The target is a NUDIX domain-containing protein from Cellvibrionaceae.

Target sequence: MDKACPVVLRNRENQLEILAFRHPLAGTQLVKGTIEPGEASFAASQRELFEEAGITLKAKDQLLKWQRRPDEPIWDIWVMEPGDHLPDCWDHYCEDDGGRLFHYFWHPLSLSTDSEWHPVFVDALTAIRETIVNTQHWRVK

Starting antibody Fv, with heavy and light chains each numbered sequentially: VH: QVQLVQSGAEVKKPGASVKVSCKAFGYTFDYYAIHWVRQAPGQGLEWVGWILPSSGHTRYAQKFQGRVTMTRDTSISTAYMELSRLRSDDTAVYYCARFDFEDNVGKEDYWGQGTMVTVSS VL: DIQMTQSPSSVSASVGDRVTIACQASQSIGRNLNWYQQRPGKAPQLLIYKASNLQSGVPSRFSGSGSGTDFTLTINSLQPEDFATYYCQQALDYPLTFGGGTKLEIK

Co-folded model of the target and the binder:
Amino acid sequence: MDKACPVVLRNRENQLEILAFRHPLAGTQLVKGTIEPGEASFAASQRELFEEAGITLKAKDQLLKWQRRPDEPIWDIWVMEPGDHLPDCWDHYCEDDGGRLFHYFWHPLSLSTDSEWHPVFVDALTAIRETIVNTQHWRVK
Amino acid sequence: QVQLVQSGAEVKKPGASVKVSCKAFGYTFDYYAIHWVRQAPGQGLEWVGWILPSSGHTRYAQKFQGRVTMTRDTSISTAYMELSRLRSDDTAVYYCARFDFEDNVGKEDYWGQGTMVTVSS
Amino acid sequence: DIQMTQSPSSVSASVGDRVTIACQASQSIGRNLNWYQQRPGKAPQLLIYKASNLQSGVPSRFSGSGSGTDFTLTINSLQPEDFATYYCQQALDYPLTFGGGTKLEIK
């Protein structure tokens, strides 16, 4: 079943950062969840962000549809409203993932991933970074 | 078709070491942790630890810390568990299992057939 | 470490019966509980994850319920292949710990 991935970005000291979290068993990840039957992917992105991170943001732009492998689910990746006013870190108890505490923090988008990142999300972050870098609105006039 | 195939039974003397292999088929080996679980004859299941093949990072149950080493060879999709300074109470079937973490849910969804390790004097 | 206690340790039942198996955690684990079936001489197989979700390919006669510290596995209308040992496992935190098992025997 296809996945929704709400990307939350903020600007800090001229550096773009992406919201990530630490899973106690599996390491560093981005918010991601299964799109429910009959649910639009933008709505799934908003719902998953609220359930997993405890924040409410609207989906703004579809960034990409990403498939790690031909036999794996497609991720519908959405850029959400900017997170510039969100805390530098927080903990959220996620009931929907079996009742588990997730620690949220910001990862500079240009920074390479360390060994604490789950490898699926290393691949996802690479795709997200490349797409953001390649957008036309970043070009100098 | 996900499948985990383990090496054959081993008979060892106390004080020796054993290395059990677990070869993965039908999925991307690097992206799923391999958990090791043992079962002494007539007993329940006991978690030994895990390895994440992409990084080689490991975690061991405290009881095995200092005696167990988990490794992998990603070029042949194979994980290994080595247990040293064997005792008679290490006699057990040792299982490898794929740890599925999709959607933030942790579970051992596919298991190898098990490897009997007998420690006898 | 989170301790998992199963009851009963064994149960005798006939084909067609309904059986329930209990599992209790030493502290709240939310719904982070898995159930495994182990047939004699075979590796364990995942039945239920996150307390109540059936793993793909598991018959609908299996169901799970509970949250916090108390959990139940229910098998409706037992089949000959269901005579096995059942284990619960907490999946909240390391070390991942299992219950002692419940052996389901033919009456």

All structures here are computed models, and the binding outcomes drawn from them are predictions rather than measurements.

## Design 1: heavy F101R

Is heavy F101R predicted to bind better than, worse than or the same as the starting design, our first baseline?

Result: Worse. Heavy F101, in CDR-H3, rests against target H23, L25 and A26. The arginine variant cannot be placed reliably, so its contacts are unknown, but a charged side chain plausibly suits this largely nonpolar patch poorly. Phenylalanine stays.

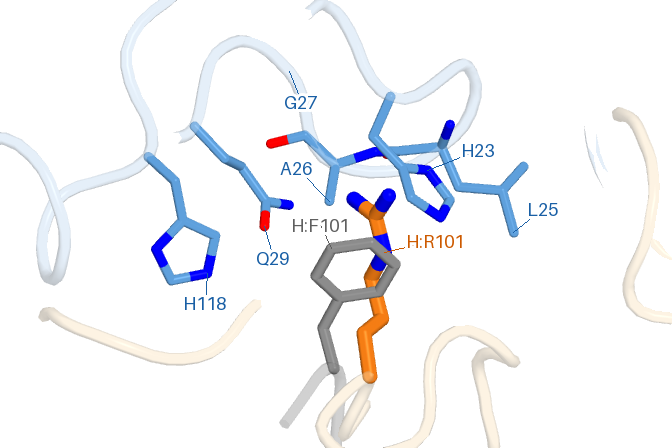
Heavy F101R, overlaid on the earlier pose near target H23, L25 and A26, with the old side chain gray, the new one orange and target residues blue. The close-ups each come from a single predicted structure, whose polar contacts are dashed; the text goes by what most predictions agree on, which may be fewer bonds.

## Design 2: heavy A33H

Is heavy A33H predicted to bind worse than the baseline?

Result: No, it's better. The alanine in CDR-H1 makes no steady contact, whereas histidine just reaches target L25 and A26. Filling that space may help, though such light contact is a thin explanation, and heavy D103 loses a hydrogen bond to target T34. Heavy A33H joins the baseline.

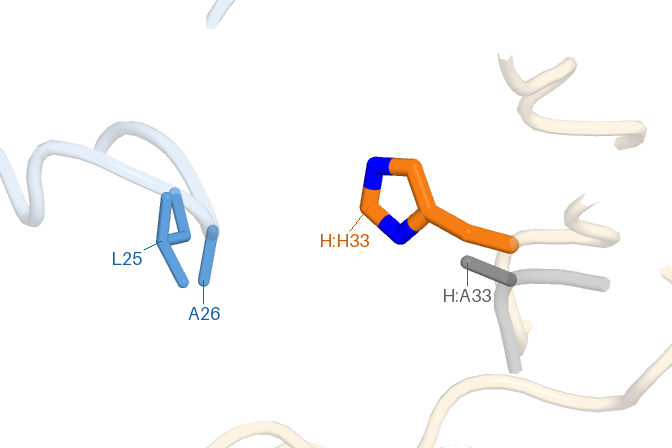
Heavy A33H beside target L25 and A26.

## Design 3: heavy F101W

If the heavy F101W variant were built, would we expect it to beat the baseline?

Result: Probably not; they'd be even. Tryptophan keeps target A26 but trades H23 and L25 for Q29, F121 and H118, hydrogen bonding to the last. Elsewhere, heavy Y31 gains a hydrogen bond to target R68, while heavy E102 loses a salt bridge with target K3. The exchanges seem to cancel, and phenylalanine remains.

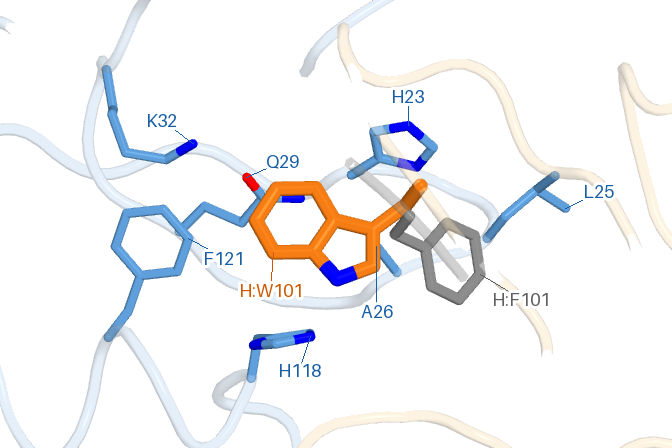
Heavy F101W among target H23, L25, A26, Q29, H118 and F121.

## Design 4: heavy H33V

What happens to predicted binding with heavy H33V?

Result: It decreases. Valine gives up histidine's glancing contact with target L25 and A26, and heavy F101 shifts from target H23 to H118. Like alanine, valine may be too short to reach this loop. The baseline keeps histidine.

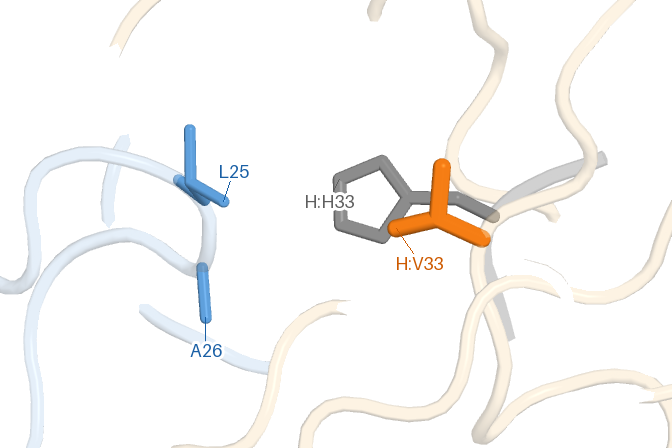
Heavy H33V near target L25 and A26.

## Design 5: heavy S54Y/F99M

Does heavy S54Y/F99M make predicted binding better, worse or the same?

Result: Better. In CDR-H2, serine touches only target P119, while tyrosine extends along the helix to V122. Meanwhile, methionine at heavy 99 loses the phenylalanine's contact with target L25. A ring lying against proline and valine is a plausible gain, but the mutations arrive together, so neither can take the credit alone. Both carry forward.

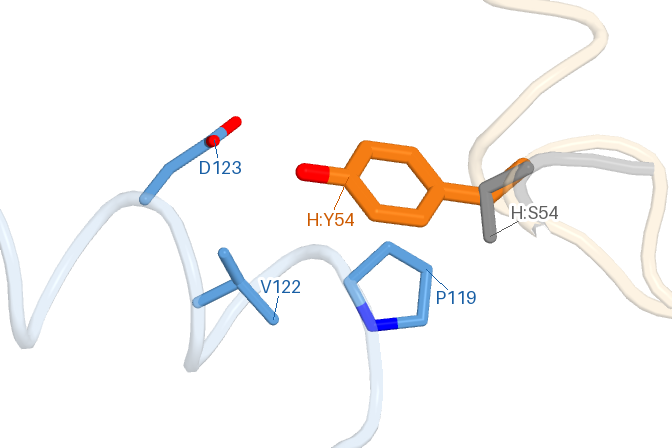
Heavy S54Y beside target P119, V122 and D123.

## Design 6: light N32H

Does light N32H bind worse than the baseline in the models?

Result: Yes, far worse. This CDR-L1 asparagine lies against target G98 and hydrogen bonds to R100 and the backbones of G98 and G99. Histidine keeps much of that and also leans on target R100, but one backbone bond moves from G98 to D97. Light R31 loses its bond to the target E95 backbone, and heavy F101 leaves target H23. The ring probably disturbs a closely fitted polar network, and the mutation is dropped.

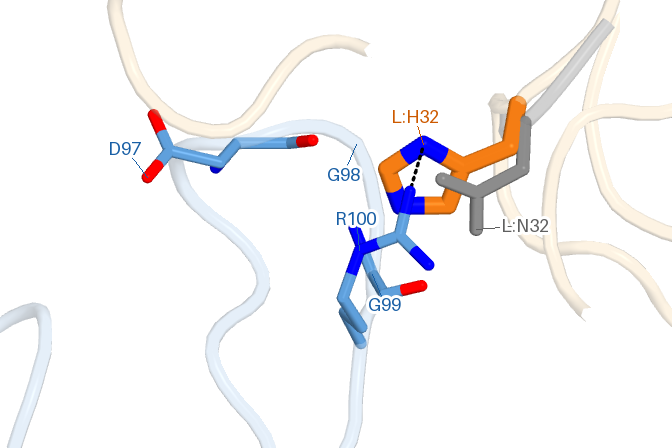
Light N32H beside target D97, G98, G99 and R100.

## Design 7: heavy H57N

Would a heavy H57N variant be expected to outperform the baseline?

Result: Most likely, yes. The histidine in CDR-H2 only grazes target E116, while asparagine hydrogen bonds to the backbone of target S115. Its compact amide appears better placed to meet this loop. Heavy H57N enters the baseline.

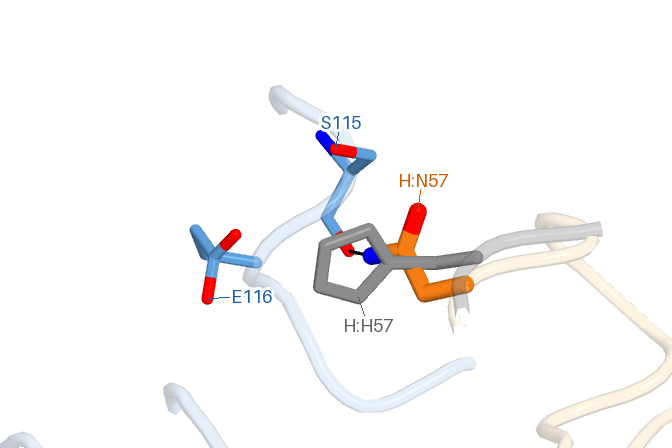
Heavy H57N next to target S115 and E116.

## Design 8: light A91F

Suppose light A91F is introduced. What happens to predicted binding?

Result: It decreases. This CDR-L3 position hydrogen bonds to target R100 through its backbone in both versions, and the ring adds no steady target contact. Heavy D103 even gains salt bridges with target K3 and K32 and a hydrogen bond to T34, so the contacts don't explain the decline. Alanine stays.

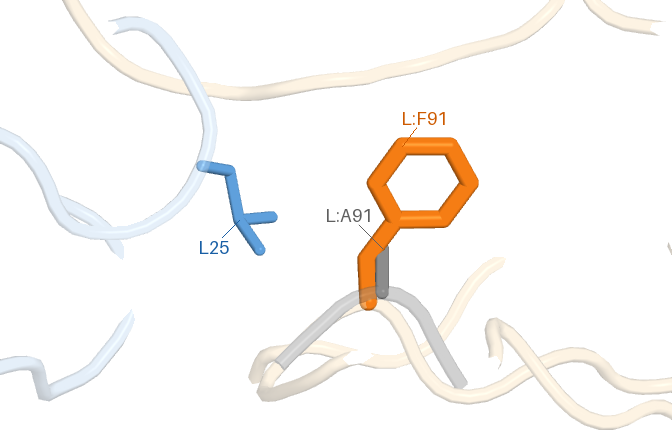
Light A91F near target L25.

## Design 9: light Y94F

Is light Y94F modelled as a better, worse or equal binder next to the baseline?

Result: Worse. The CDR-L3 tyrosine sits against target L25 and hydrogen bonds to its backbone. Phenylalanine preserves the packing but lacks the hydroxyl. The missing bond is the likely cost, even though heavy W50 gains contact with target L25. Tyrosine is retained.

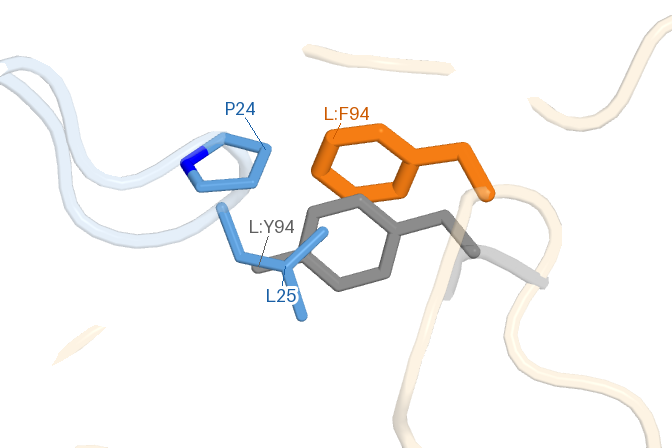
Light Y94F beside target P24 and L25.

## Design 10: heavy T28S/light Y94L

Is heavy T28S/light Y94L predicted to bind worse than the baseline?

Result: No, they're comparable. In CDR-H1, threonine's hydrogen bond to target R69 gives way to serine's faint contact with R68 and R69. Leucine at light 94 still touches target L25, now joined by heavy W50, but loses the backbone bond. The mutations could each be neutral or could offset one another. The pair is not adopted.

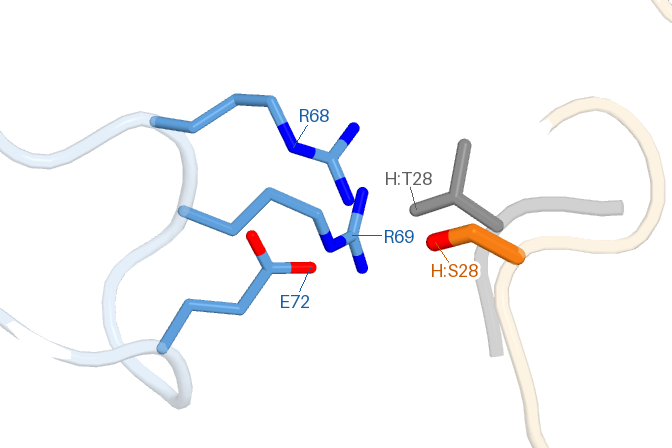
Heavy T28S, one mutation of the pair, near target R68, R69 and E72.

## Design 11: light L92I

Assuming light L92I were built, should we expect it to beat the baseline?

Result: Probably not; they'd be even. Leucine and isoleucine both hydrogen bond to target R100 through the CDR-L3 backbone, which a swap between similarly sized side chains apparently leaves undisturbed. Leucine stays.

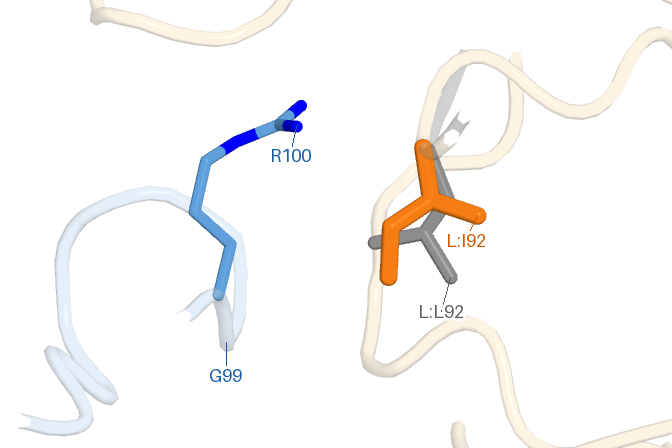
Light L92I next to target G99 and R100.

## Design 12: heavy T28S

What does heavy T28S alone do to predicted binding?

Result: Binding increases. The hydrogen bond moves from target R69 with threonine to R68 with serine, and heavy Y31 gains packing against target D123. Losing a methyl group may let CDR-H1 settle more comfortably. This also suggests that light Y94L cancels the benefit in design 10, consistent with a useful hydroxyl at light 94. Heavy T28S carries forward.

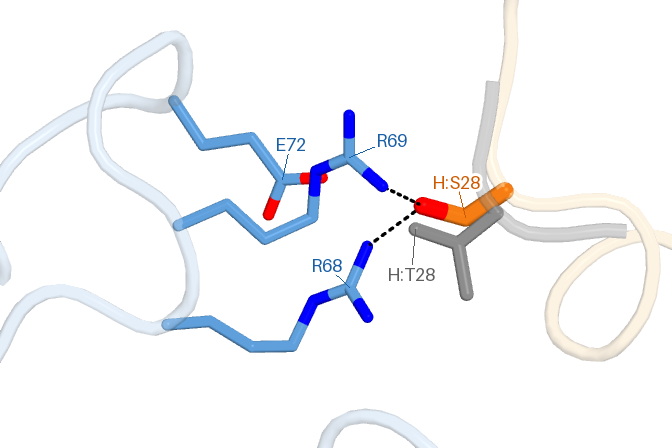
Heavy T28S alone, near target R68, R69 and E72.

## Design 13: light L92W

Is predicted binding better, worse or the same with light L92W?

Result: Worse. Tryptophan keeps leucine's backbone bond to target R100 and adds packing against that arginine. However, light N32 loses its packing against target G98 and its bond to the G99 backbone, and heavy F101 loses target H23. The bulky ring seems to gain its contact at the expense of others. The baseline is unchanged.

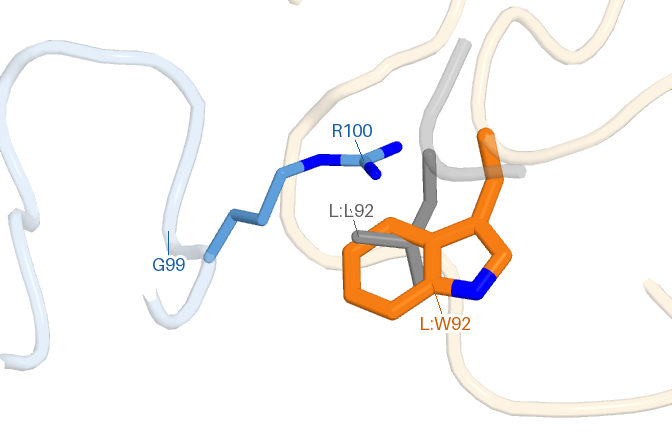
Light L92W beside target G99 and R100.

## Design 14: heavy Y31W

Is heavy Y31W expected to bind worse than the baseline?

Result: Yes, worse. This CDR-H1 tyrosine nestles against target R68, P119, V120 and D123, and hydrogen bonds to D123. Tryptophan holds only target R68 and P119, although heavy Y54 picks up target V122. The larger ring probably cannot reproduce tyrosine's fit and hydroxyl placement on the helix. Tyrosine remains.

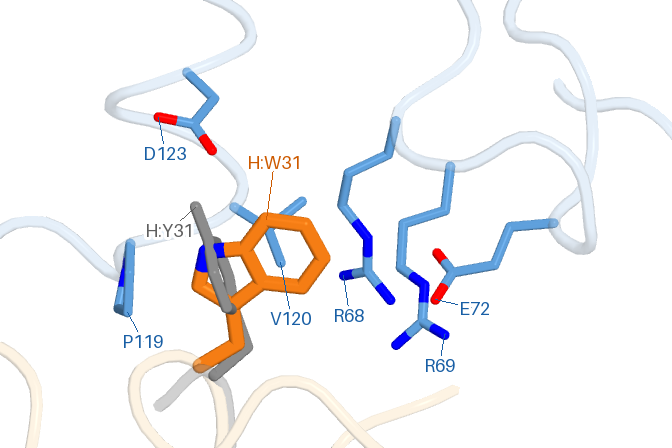
Heavy Y31W among target R68, P119, V120 and D123.

## Design 15: heavy D103I

If it were made, would heavy D103I be expected to beat the baseline?

Result: Probably not; it would fall far short. The CDR-H3 aspartate only brushes target D97, while isoleucine presses against target F21, E52 and F102. Light K50 also gains packing and a salt bridge with target D97. But heavy F101 loses target H23 and A26, and heavy N104 loses its backbone bond to target H23. A nonpolar group against the acidic target E52 may be costly, and it appears to disrupt the rest of CDR-H3. Aspartate stays.

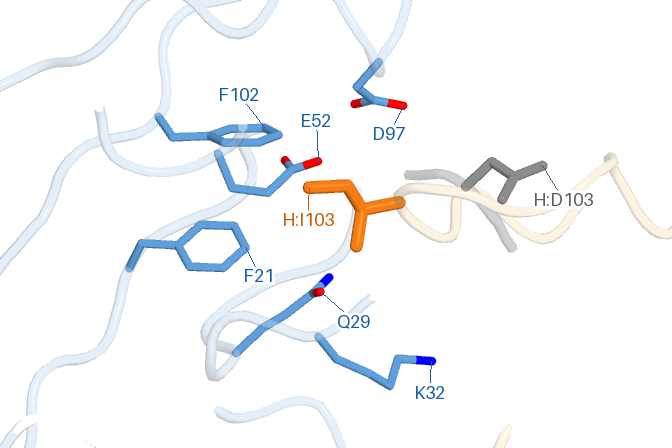
Heavy D103I among target F21, E52, D97 and F102.

## Design 16: heavy Y31N

How does predicted binding respond to heavy Y31N?

Result: It decreases. Asparagine hydrogen bonds to target R68 but gives up all of tyrosine's packing and its bond to target D123. With tryptophan also falling short, this site seems to favor the combination of a ring and a hydroxyl. The mutation is not kept.

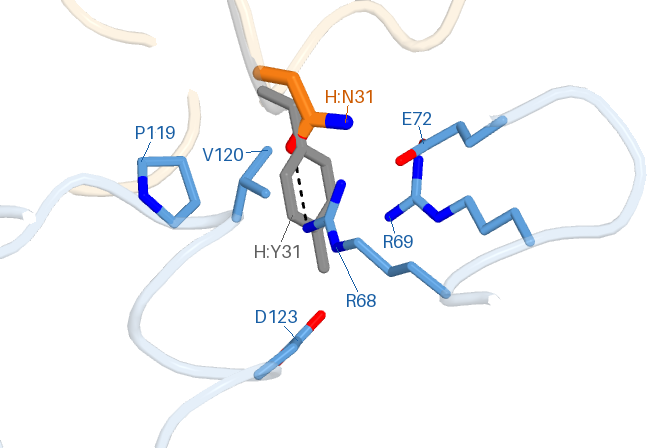
Heavy Y31N near target R68, P119, V120 and D123.

## Design 17: heavy Y54V

Is heavy Y54V predicted to bind better than, worse than or the same as the baseline?

Result: Far worse. Both side chains touch target P119, so the contacts alone don't explain the drop. A broad ring may cover the proline better than a short, branched side chain can, which would also fit design 5. Tyrosine stays.

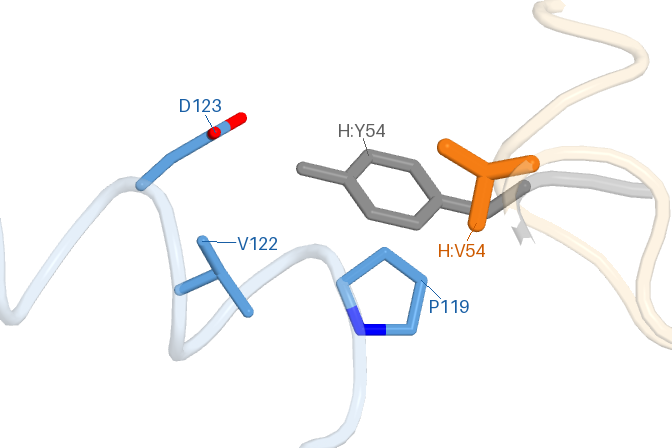
Heavy Y54V beside target P119, V122 and D123.

## The best design

Design 12 is the best of the series. It carries heavy T28S/A33H/S54Y/H57N/F99M with an unchanged light chain, and is predicted to bind far better than the start, with a confidently modelled interface.

Final sequence: VH: QVQLVQSGAEVKKPGASVKVSCKAFGYSFDYYHIHWVRQAPGQGLEWVGWILPYSGNTRYAQKFQGRVTMTRDTSISTAYMELSRLRSDDTAVYYCARMDFEDNVGKEDYWGQGTMVTVSS VL: DIQMTQSPSSVSASVGDRVTIACQASQSIGRNLNWYQQRPGKAPQLLIYKASNLQSGVPSRFSGSGSGTDFTLTINSLQPEDFATYYCQQALDYPLTFGGGTKLEIK

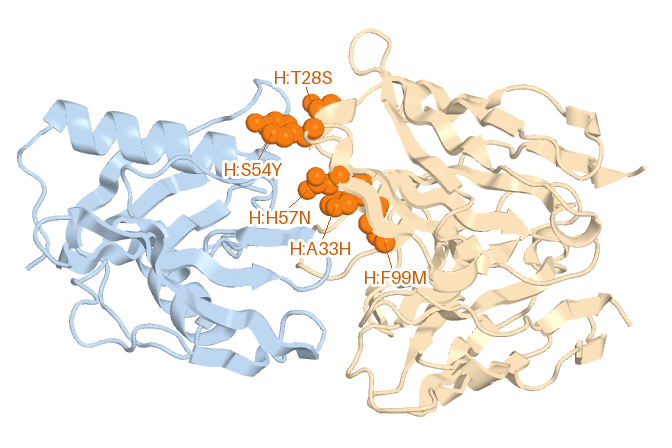
The final complex, with the target pale blue, the binder pale orange and side chains that differ from the start as orange spheres.

## What this target wants from a binder

Along the target helix from P119 to D123, the predictions favor tyrosines: heavy Y31 for packing and a hydrogen bond, and heavy Y54 alongside heavy L52 on the proline. Small polar residues suit the nearby loops, with heavy S28 bonding to target R68 and heavy N57 to target S115.

Around target H23, L25 and A26, they favor rings. Heavy 101 takes phenylalanine or tryptophan, heavy 33 prefers histidine to alanine or valine, and light Y94 supplies a hydroxyl for the target backbone.

The target stretch from E95 to R100 is held largely by hydrogen bonds from light R31, N32 and K50, heavy N104, and the backbones of light A91 and L92. Here the models favor asparagine at light 32, alanine at light 91, and leucine or isoleucine at light 92.

The predictions argue against bulky rings at those three light positions, arginine at heavy 101, valine at heavy 54 and isoleucine in place of heavy D103. Several of these mutations add contacts while others disappear, so judge each new side chain by what happens across the whole interface.